Antibody variants against a Cry1Ac domain D-VI-related protein

The target is the toxin Cry1Ac domain D-VI-related protein from Enterococcus hirae.

Target sequence: MTVNAAQQVTVSDSTVRNAVEAVNNLFTDNTYTTLSPNTTTETIKEARTLILKAVGKCDIVHLSNLCKKAESLLLESTNSVDSAVLNAVEAVNNLFTDNT

Starting antibody Fv, with heavy chain (HC) and light chain (LC) each numbered sequentially: VH: QVQLVQSGAEVKKPGASVKVSCKASGYTSSVYLSHWVRQAPGQGLEWMGRILPDNGETKYAPRLQDRVTMTRDTSTSTVYMELSSLRSEDTAVYYCARFDLTPEPYALYWGQGTTVTVSS VL: DVVMTQSPLSLPVTLGQPASISCKSSQSVTDSNGVTFLNWFQQRPGQSPRRLIYEASNRDSGVPDRFSGSGSGTDFTLKISRVEAEDVGVYYCMQEGPDSDTFGQGTRLEIK

Structure prediction before any mutation:
Amino acid sequence: MTVNAAQQVTVSDSTVRNAVEAVNNLFTDNTYTTLSPNTTTETIKEARTLILKAVGKCDIVHLSNLCKKAESLLLESTNSVDSAVLNAVEAVNNLFTDNT
Amino acid sequence: QVQLVQSGAEVKKPGASVKVSCKASGYTSSVYLSHWVRQAPGQGLEWMGRILPDNGETKYAPRLQDRVTMTRDTSTSTVYMELSSLRSEDTAVYYCARFDLTPEPYALYWGQGTTVTVSS
Amino acid sequence: DVVMTQSPLSLPVTLGQPASISCKSSQSVTDSNGVTFLNWFQQRPGQSPRRLIYEASNRDSGVPDRFSGSGSGTDFTLKISRVEAEDVGVYYCMQEGPDSDTFGQGTRLEIK
């Protein structure tokens, strides 16, 4: 099975559809390059649980790779916020040290 | 990595039950699938069933579904397989296997095996 | 039940020569999207099984590139390009199904 909606001919009713939808909902679109704003470690865990229910019914390797990509993007997002906070603290500190 | 350690060898009489444990240690994920596979002496592998420990959902081989029960204890990262109404043909090595989606590349780990001997 | 039939059941091979193991299923294990639910396992003497190949042709981590899998539908092949002493053991194909998994009978590979 492909995750690309344009290439889907049939999707079995609940088990496979639930896994595919949960994975797709981690991203803003089917390029899988930008996380949905609602994506968290919990939504990724939920998607993985649905993939496990679909073992033997769909391409779990592909879906699992997308979950891993989402997890990596989420970690990068967290690190960028931390870096911005540190940069702001350093800028404030430099103002005070420059006076001396 | 993940290590799966199974409970020790068992000797049982026909009609008894056996419960084998499989404990994961090392890096662990809460999202995995556990299989049980057995191998009679000199024979091939036989799939017994699987459990999704997150919610306890199970699927069993049709030949065994009336006698096998798989359970888990999430607080100790342990899964269990219980086989009831034992017969001599149940003499085998019982393996647990863990399919884990989080480490690369979707690792499949195996326990060391538990020998169960059913004899009168 | 999906029946998995392997051949040969015994495979003596000269070191450094190729080996080929066939697996046939009683019904297709490839879905309408082309995904194939076929795995290959190796069991060395006295050891637990080890997965070699998933989805018919993908090598698992740490599996040497001399192992390759191919096939779709009902016919599958595991090939070892040059057999080494460490390859001695029993090889199993296995299908993953929505209700149950089933193994082939196994193929015992020995060095002659």

Every structure and every effect on binding described here is computed rather than measured.

1. The first design changes N to F at LC position 33 and is a poorer predicted binder than the starting antibody, which serves as the baseline. LC N33, in CDR-L1, only grazes target T10, yet with phenylalanine there the complex cannot be modelled reliably. A large hydrophobic ring may be ill suited to this peripheral site.

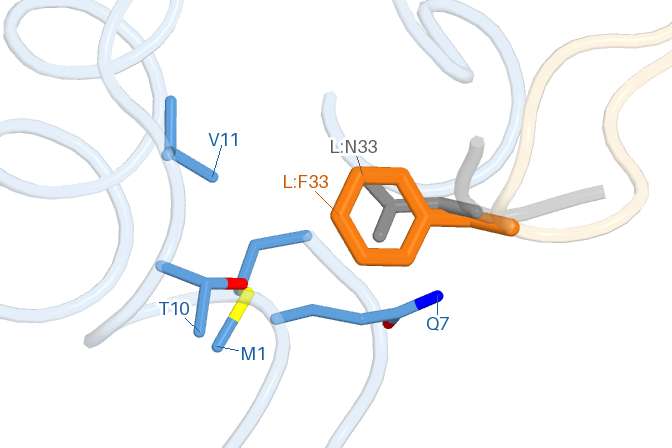
N to F at LC position 33, with the old side chain in gray, the new one in orange and target M1, Q7, T10 and V11 in blue. In every panel, a dashed line is a polar contact in that particular model; the description keeps to bonds found in a majority of the models.

2. Combining L to V at HC position 101 with Y to F at LC position 54 leaves predicted binding about the same. In CDR-H3, L101 packs against target R48, I51 and L52, and its backbone hydrogen bonds to target S64; valine keeps only the R48 and L52 contacts. At the LC framework position, either ring rests on target V61. New packing elsewhere, including HC D54 against target T49, may offset the losses. Neither edit is kept.

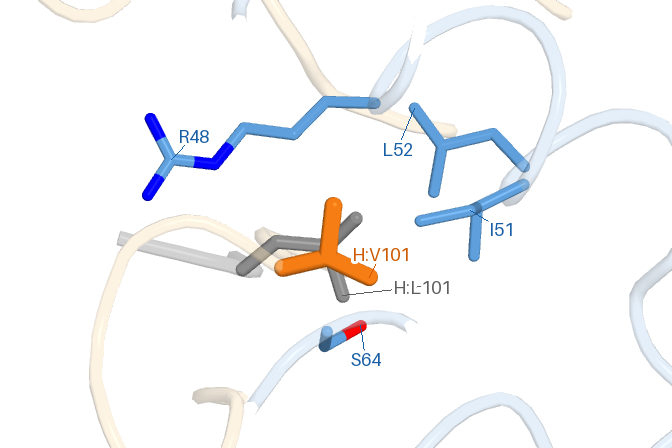
L to V at HC position 101, beside target R48, I51, L52 and S64.

3. With L to H at HC position 52 and E to D at HC position 104, the design is a far poorer predicted binder. In the baseline, HC L52 in CDR-H2 lies against target L52 and K53, while HC E104 forms a salt bridge with target K68. The variant has no dependable placement on the target. Histidine may fit badly, or the shorter aspartate may fall short of the lysine.

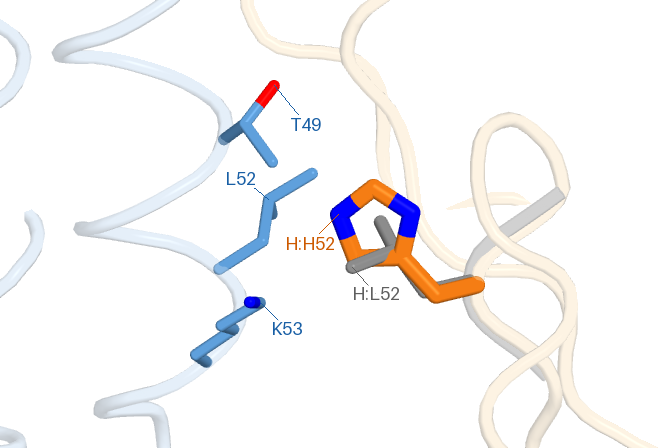
L to H at HC position 52, laid onto the baseline's pose near target T49, L52 and K53.

4. Changing S to Q at HC position 30 and F to S at LC position 37 gives a much poorer predicted binder. HC S30 merely brushes target K45, whereas LC F37 covers the target loop residues G56, K57 and C58. The new complex is too uncertain to interpret. Loss of the aromatic cover is a plausible cause, though the two edits are not tested apart.

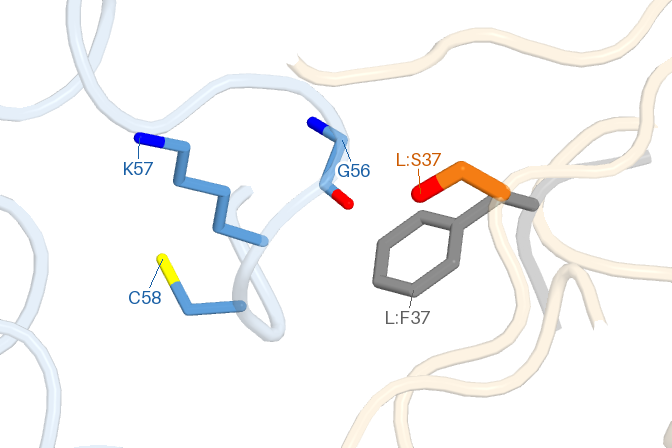
F to S at LC position 37, with target G56, K57 and C58.

5. This design carries E to Q at HC position 104 and G to L at LC position 97, and it is a far poorer predicted binder. Glutamine removes the charge that pairs with target K68. Leucine adds bulk in CDR-L3, where glycine lightly meets target V55 and G56. Either could explain why no convincing binding arrangement emerges.

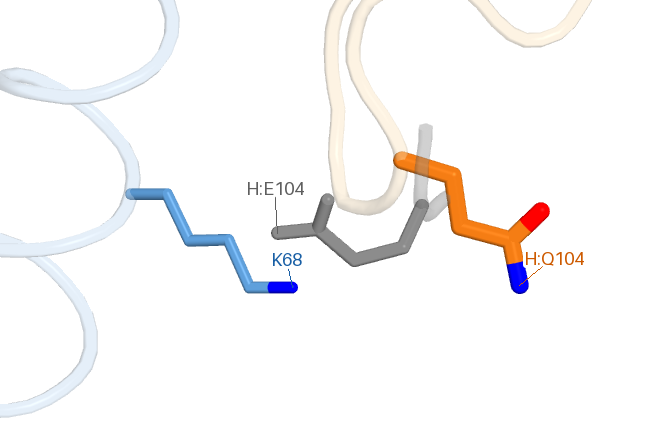
E to Q at HC position 104, placed on the baseline's pose beside target K68.

6. A single edit, L to M at HC position 52, yields a comparable predicted binder. Methionine packs against target L52 and K53 as leucine does, and HC L33 gains contact with target L52. A flexible side chain of similar volume apparently does the same job. The baseline stays as it is.

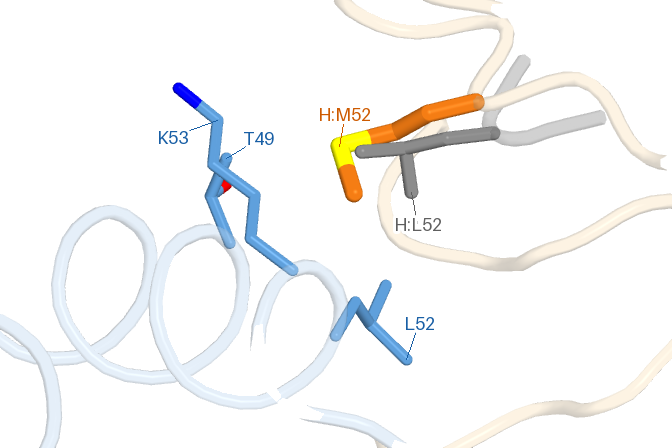
L to M at HC position 52, next to target T49, L52 and K53.

7. At the same site, L to S at HC position 52 makes a far poorer predicted binder. The antibody can no longer be positioned with confidence. Serine is probably too short to reach target L52 and K53, which suggests that this position needs enough length to meet the helix.

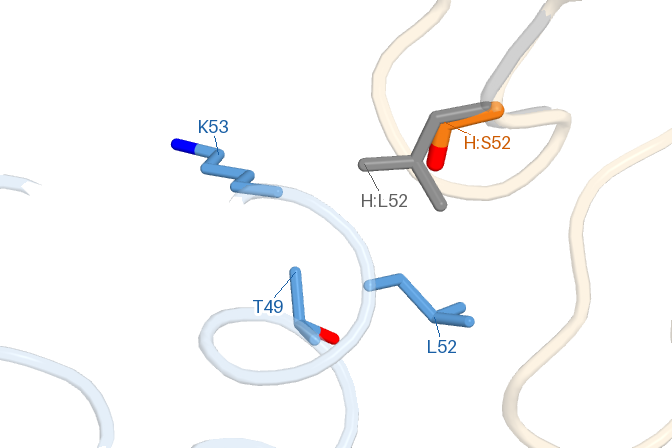
L to S at HC position 52, overlaid on the baseline's pose with target T49, L52 and K53.

8. Together, T to G at HC position 102 and V to N at LC position 35 produce a better predicted binder. Glycine gives up most of threonine's contact with target R48, asparagine retains valine's contact with target D59, and LC E96 now meets target V55. Glycine may let CDR-H3 relax, and a polar amide may suit the acidic D59, but neither edit can be credited alone. Both enter the baseline.

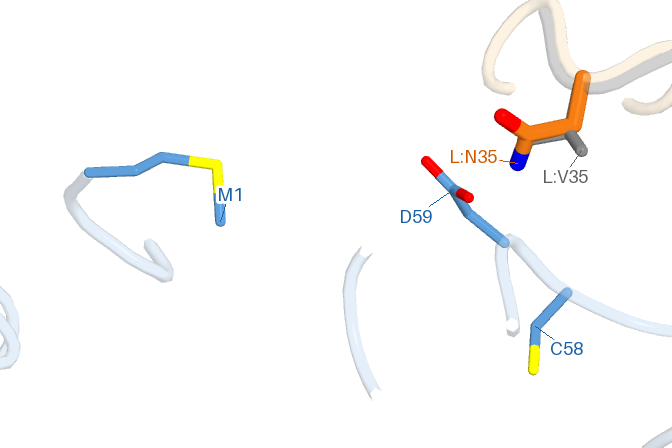
V to N at LC position 35, with target M1, C58 and D59.

9. Pairing V to L at HC position 31 with E to D at HC position 57 results in a much poorer predicted binder. HC V31, in CDR-H1, sits against target K45, R48 and L52, while HC E57 just reaches target K53. The variant's contacts cannot be assigned reliably. Leucine may crowd the helix, or aspartate may hold its charge too far from the lysine.

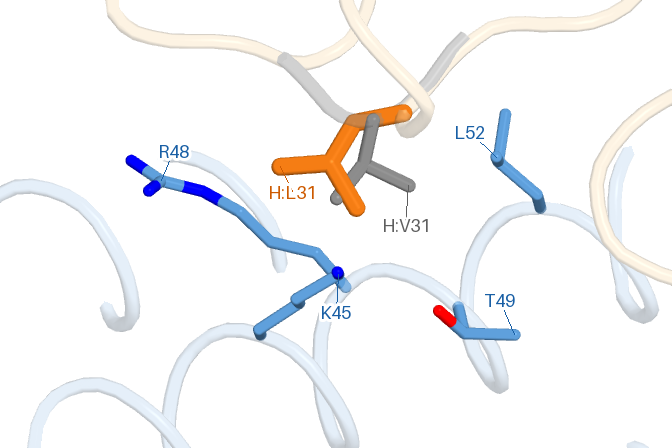
V to L at HC position 31, beside target K45, R48, T49 and L52.

10. The edit F to L at HC position 99 gives a far better predicted binder. Phenylalanine at this CDR-H3 position touches target L52 and I60, and leucine keeps only the L52 contact. The contacts do not explain the gain, although a smaller hydrophobic side chain might let the loop settle more comfortably. This design becomes the baseline.

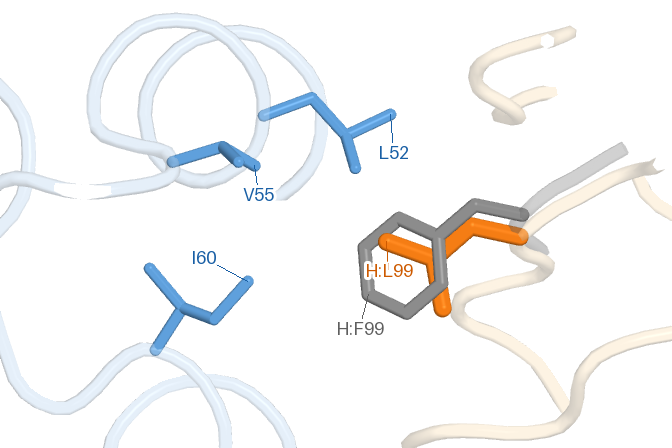
F to L at HC position 99, with target L52, V55 and I60.

11. With S to F at HC position 29, the antibody is a far poorer predicted binder. The serine makes no consistent contact with the target, so no lost interaction accounts for the uncertain complex that results. The ring may act indirectly by distorting CDR-H1.

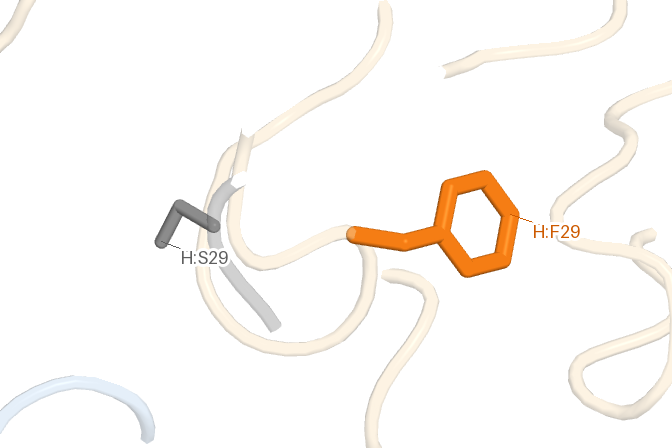
S to F at HC position 29, laid onto the baseline's pose, with no target residue near enough to draw.

12. Changing L to Q at HC position 52 and N to D at HC position 55 makes a better predicted binder. Glutamine preserves the packing against target L52 and K53 while adding hydrogen bonds to K53 and the backbone of target T49. Aspartate forms a salt bridge with target K53, which asparagine only skims, and HC E57 forms one too. The backbone hydrogen bond to target R48 also shifts from HC L101 to HC G102. The polar network around the lysine probably helps, and both edits are carried forward.

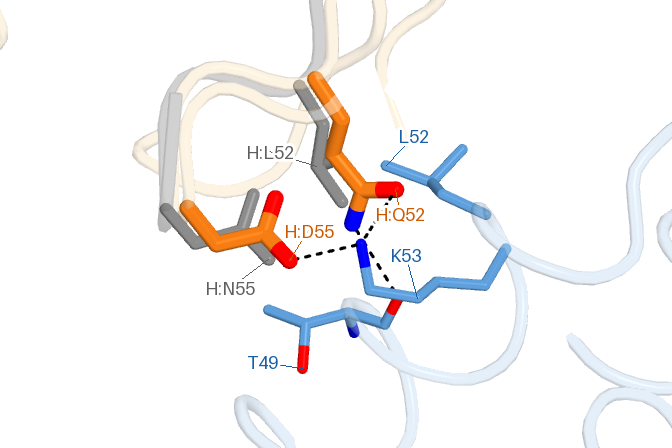
L to Q at HC position 52 and N to D at HC position 55, with target T49, L52 and K53.

13. After V to P at HC position 31, predicted binding is essentially unchanged. Proline holds on to target K45 and R48 but loses valine's contacts with target T49 and L52. The HC L101 backbone regains its hydrogen bond to target R48, while HC P103 loses its bond to target K68. A compact residue seems tolerable here, but the baseline keeps valine.

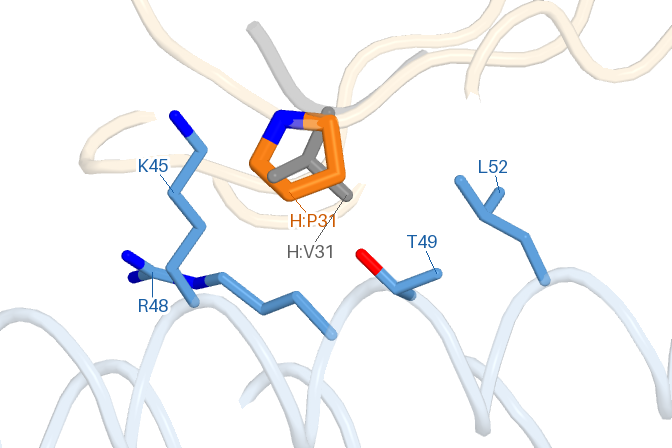
V to P at HC position 31, near target K45, R48, T49 and L52.

14. The design with P to Y at HC position 105 and Y to T at HC position 106 is a far poorer predicted binder. HC P105 nestles against target S64, N65 and K68, with a backbone hydrogen bond to S64; its replacement makes no lasting contact. At HC position 106, threonine trades the ring's packing against target I60 and V61 for a hydrogen bond to target S64. That bond seems too little to repay the packing lost along this helix.

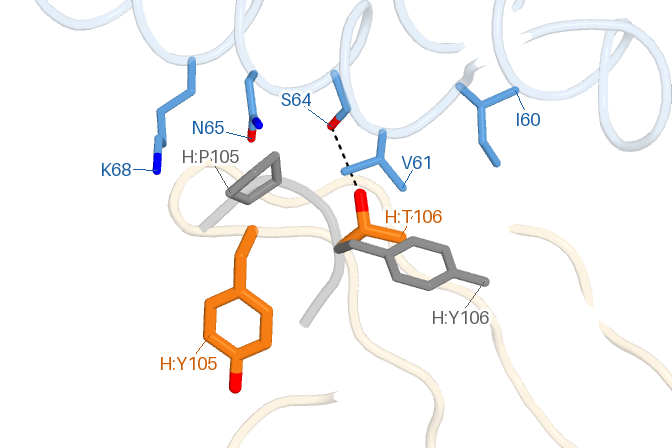
P to Y at HC position 105 and Y to T at HC position 106, with target I60, V61, S64, N65 and K68.

15. Introducing Q to E at HC position 52 and E to L at LC position 55 gives a poorer predicted binder. Glutamate forms a salt bridge with target K53 but lacks glutamine's hydrogen bond to the target T49 backbone. Leucine removes a negative charge near target D59 and packs there, losing contact with target V61. Both charge changes look sensible, but the lysine already has acidic partners, so the lost interactions may matter more.

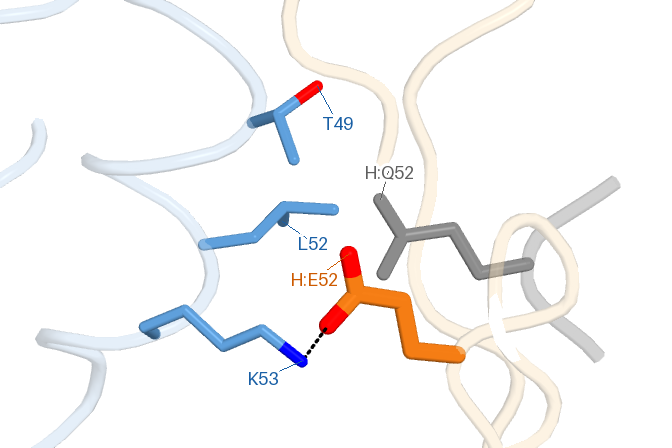
Q to E at HC position 52, beside target T49, L52 and K53.

16. The edit G to R at HC position 102 leaves a similar predicted binder. Glycine's backbone hydrogen bond to target R48 gives way to side-chain packing against target R48 and E71. Arginine forms a salt bridge with the glutamate but also brings its positive charge close to the target arginine. These effects plausibly cancel, and glycine stays.

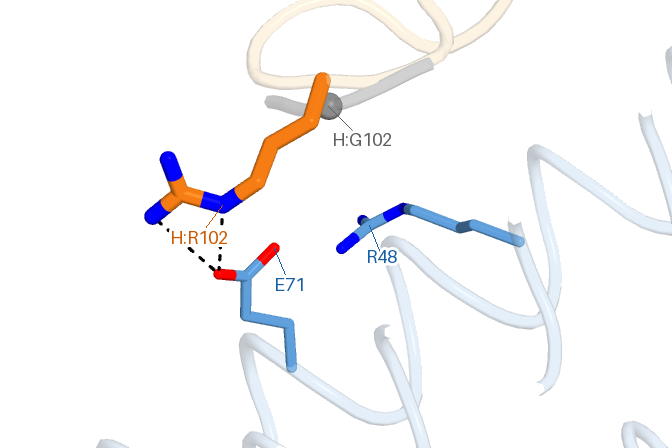
G to R at HC position 102, with target R48 and E71.

17. Combining V to F at HC position 31 with Y to D at HC position 106 makes a far poorer predicted binder. Phenylalanine keeps target R48 and L52 but exchanges K45 and T49 for I51 and S64, and HC Q52 loses its hold on target K53. Aspartate scarcely reaches target V61, where tyrosine covers both I60 and V61. The added bulk, the charge beside a hydrophobic patch, or both may be responsible.

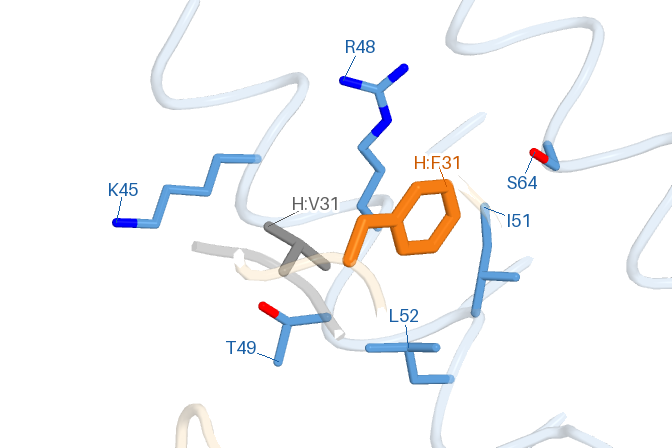
V to F at HC position 31, among target K45, R48, T49, I51, L52 and S64.

The best overall is design 12, a far better predicted binder than the start, with a confidently modelled interface. It carries L to Q at position 52, N to D at 55, F to L at 99 and T to G at 102 in the HC, and V to N at position 35 in the LC.

Final sequence: VH: QVQLVQSGAEVKKPGASVKVSCKASGYTSSVYLSHWVRQAPGQGLEWMGRIQPDDGETKYAPRLQDRVTMTRDTSTSTVYMELSSLRSEDTAVYYCARLDLGPEPYALYWGQGTTVTVSS VL: DVVMTQSPLSLPVTLGQPASISCKSSQSVTDSNGNTFLNWFQQRPGQSPRRLIYEASNRDSGVPDRFSGSGSGTDFTLKISRVEAEDVGVYYCMQEGPDSDTFGQGTRLEIK

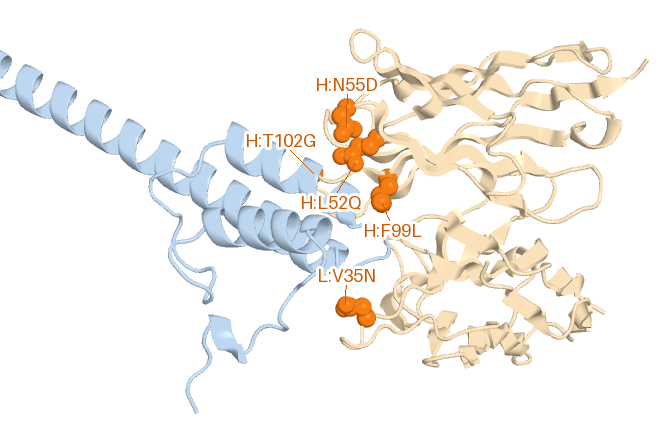
The final complex, with the target in pale blue, the antibody in pale orange and the side chains that differ from the start as orange spheres.

Against this target, the predictions favor modestly sized hydrophobic side chains around target R48 and L52, supplied by HC V31, L33 and L101, with leucine clearly preferred to phenylalanine at HC position 99. Target K53 is best served by a side chain long enough to pack against it at HC position 52, particularly glutamine in combination with the acidic HC D55 and E57.

The favored interface also keeps aromatic rings at HC position 106, over target I60 and V61, and at LC position 37, over the target loop from G56 to C58. HC G102, P103 and P105 supply backbone hydrogen bonds to target R48, K68 and S64, respectively. The predictions argue directly against serine at HC position 52 and phenylalanine at HC position 29 or LC position 33. Less certainly, because the evidence comes from paired edits, they discourage enlarging HC V31, replacing HC E104 or P105, and removing either of those rings.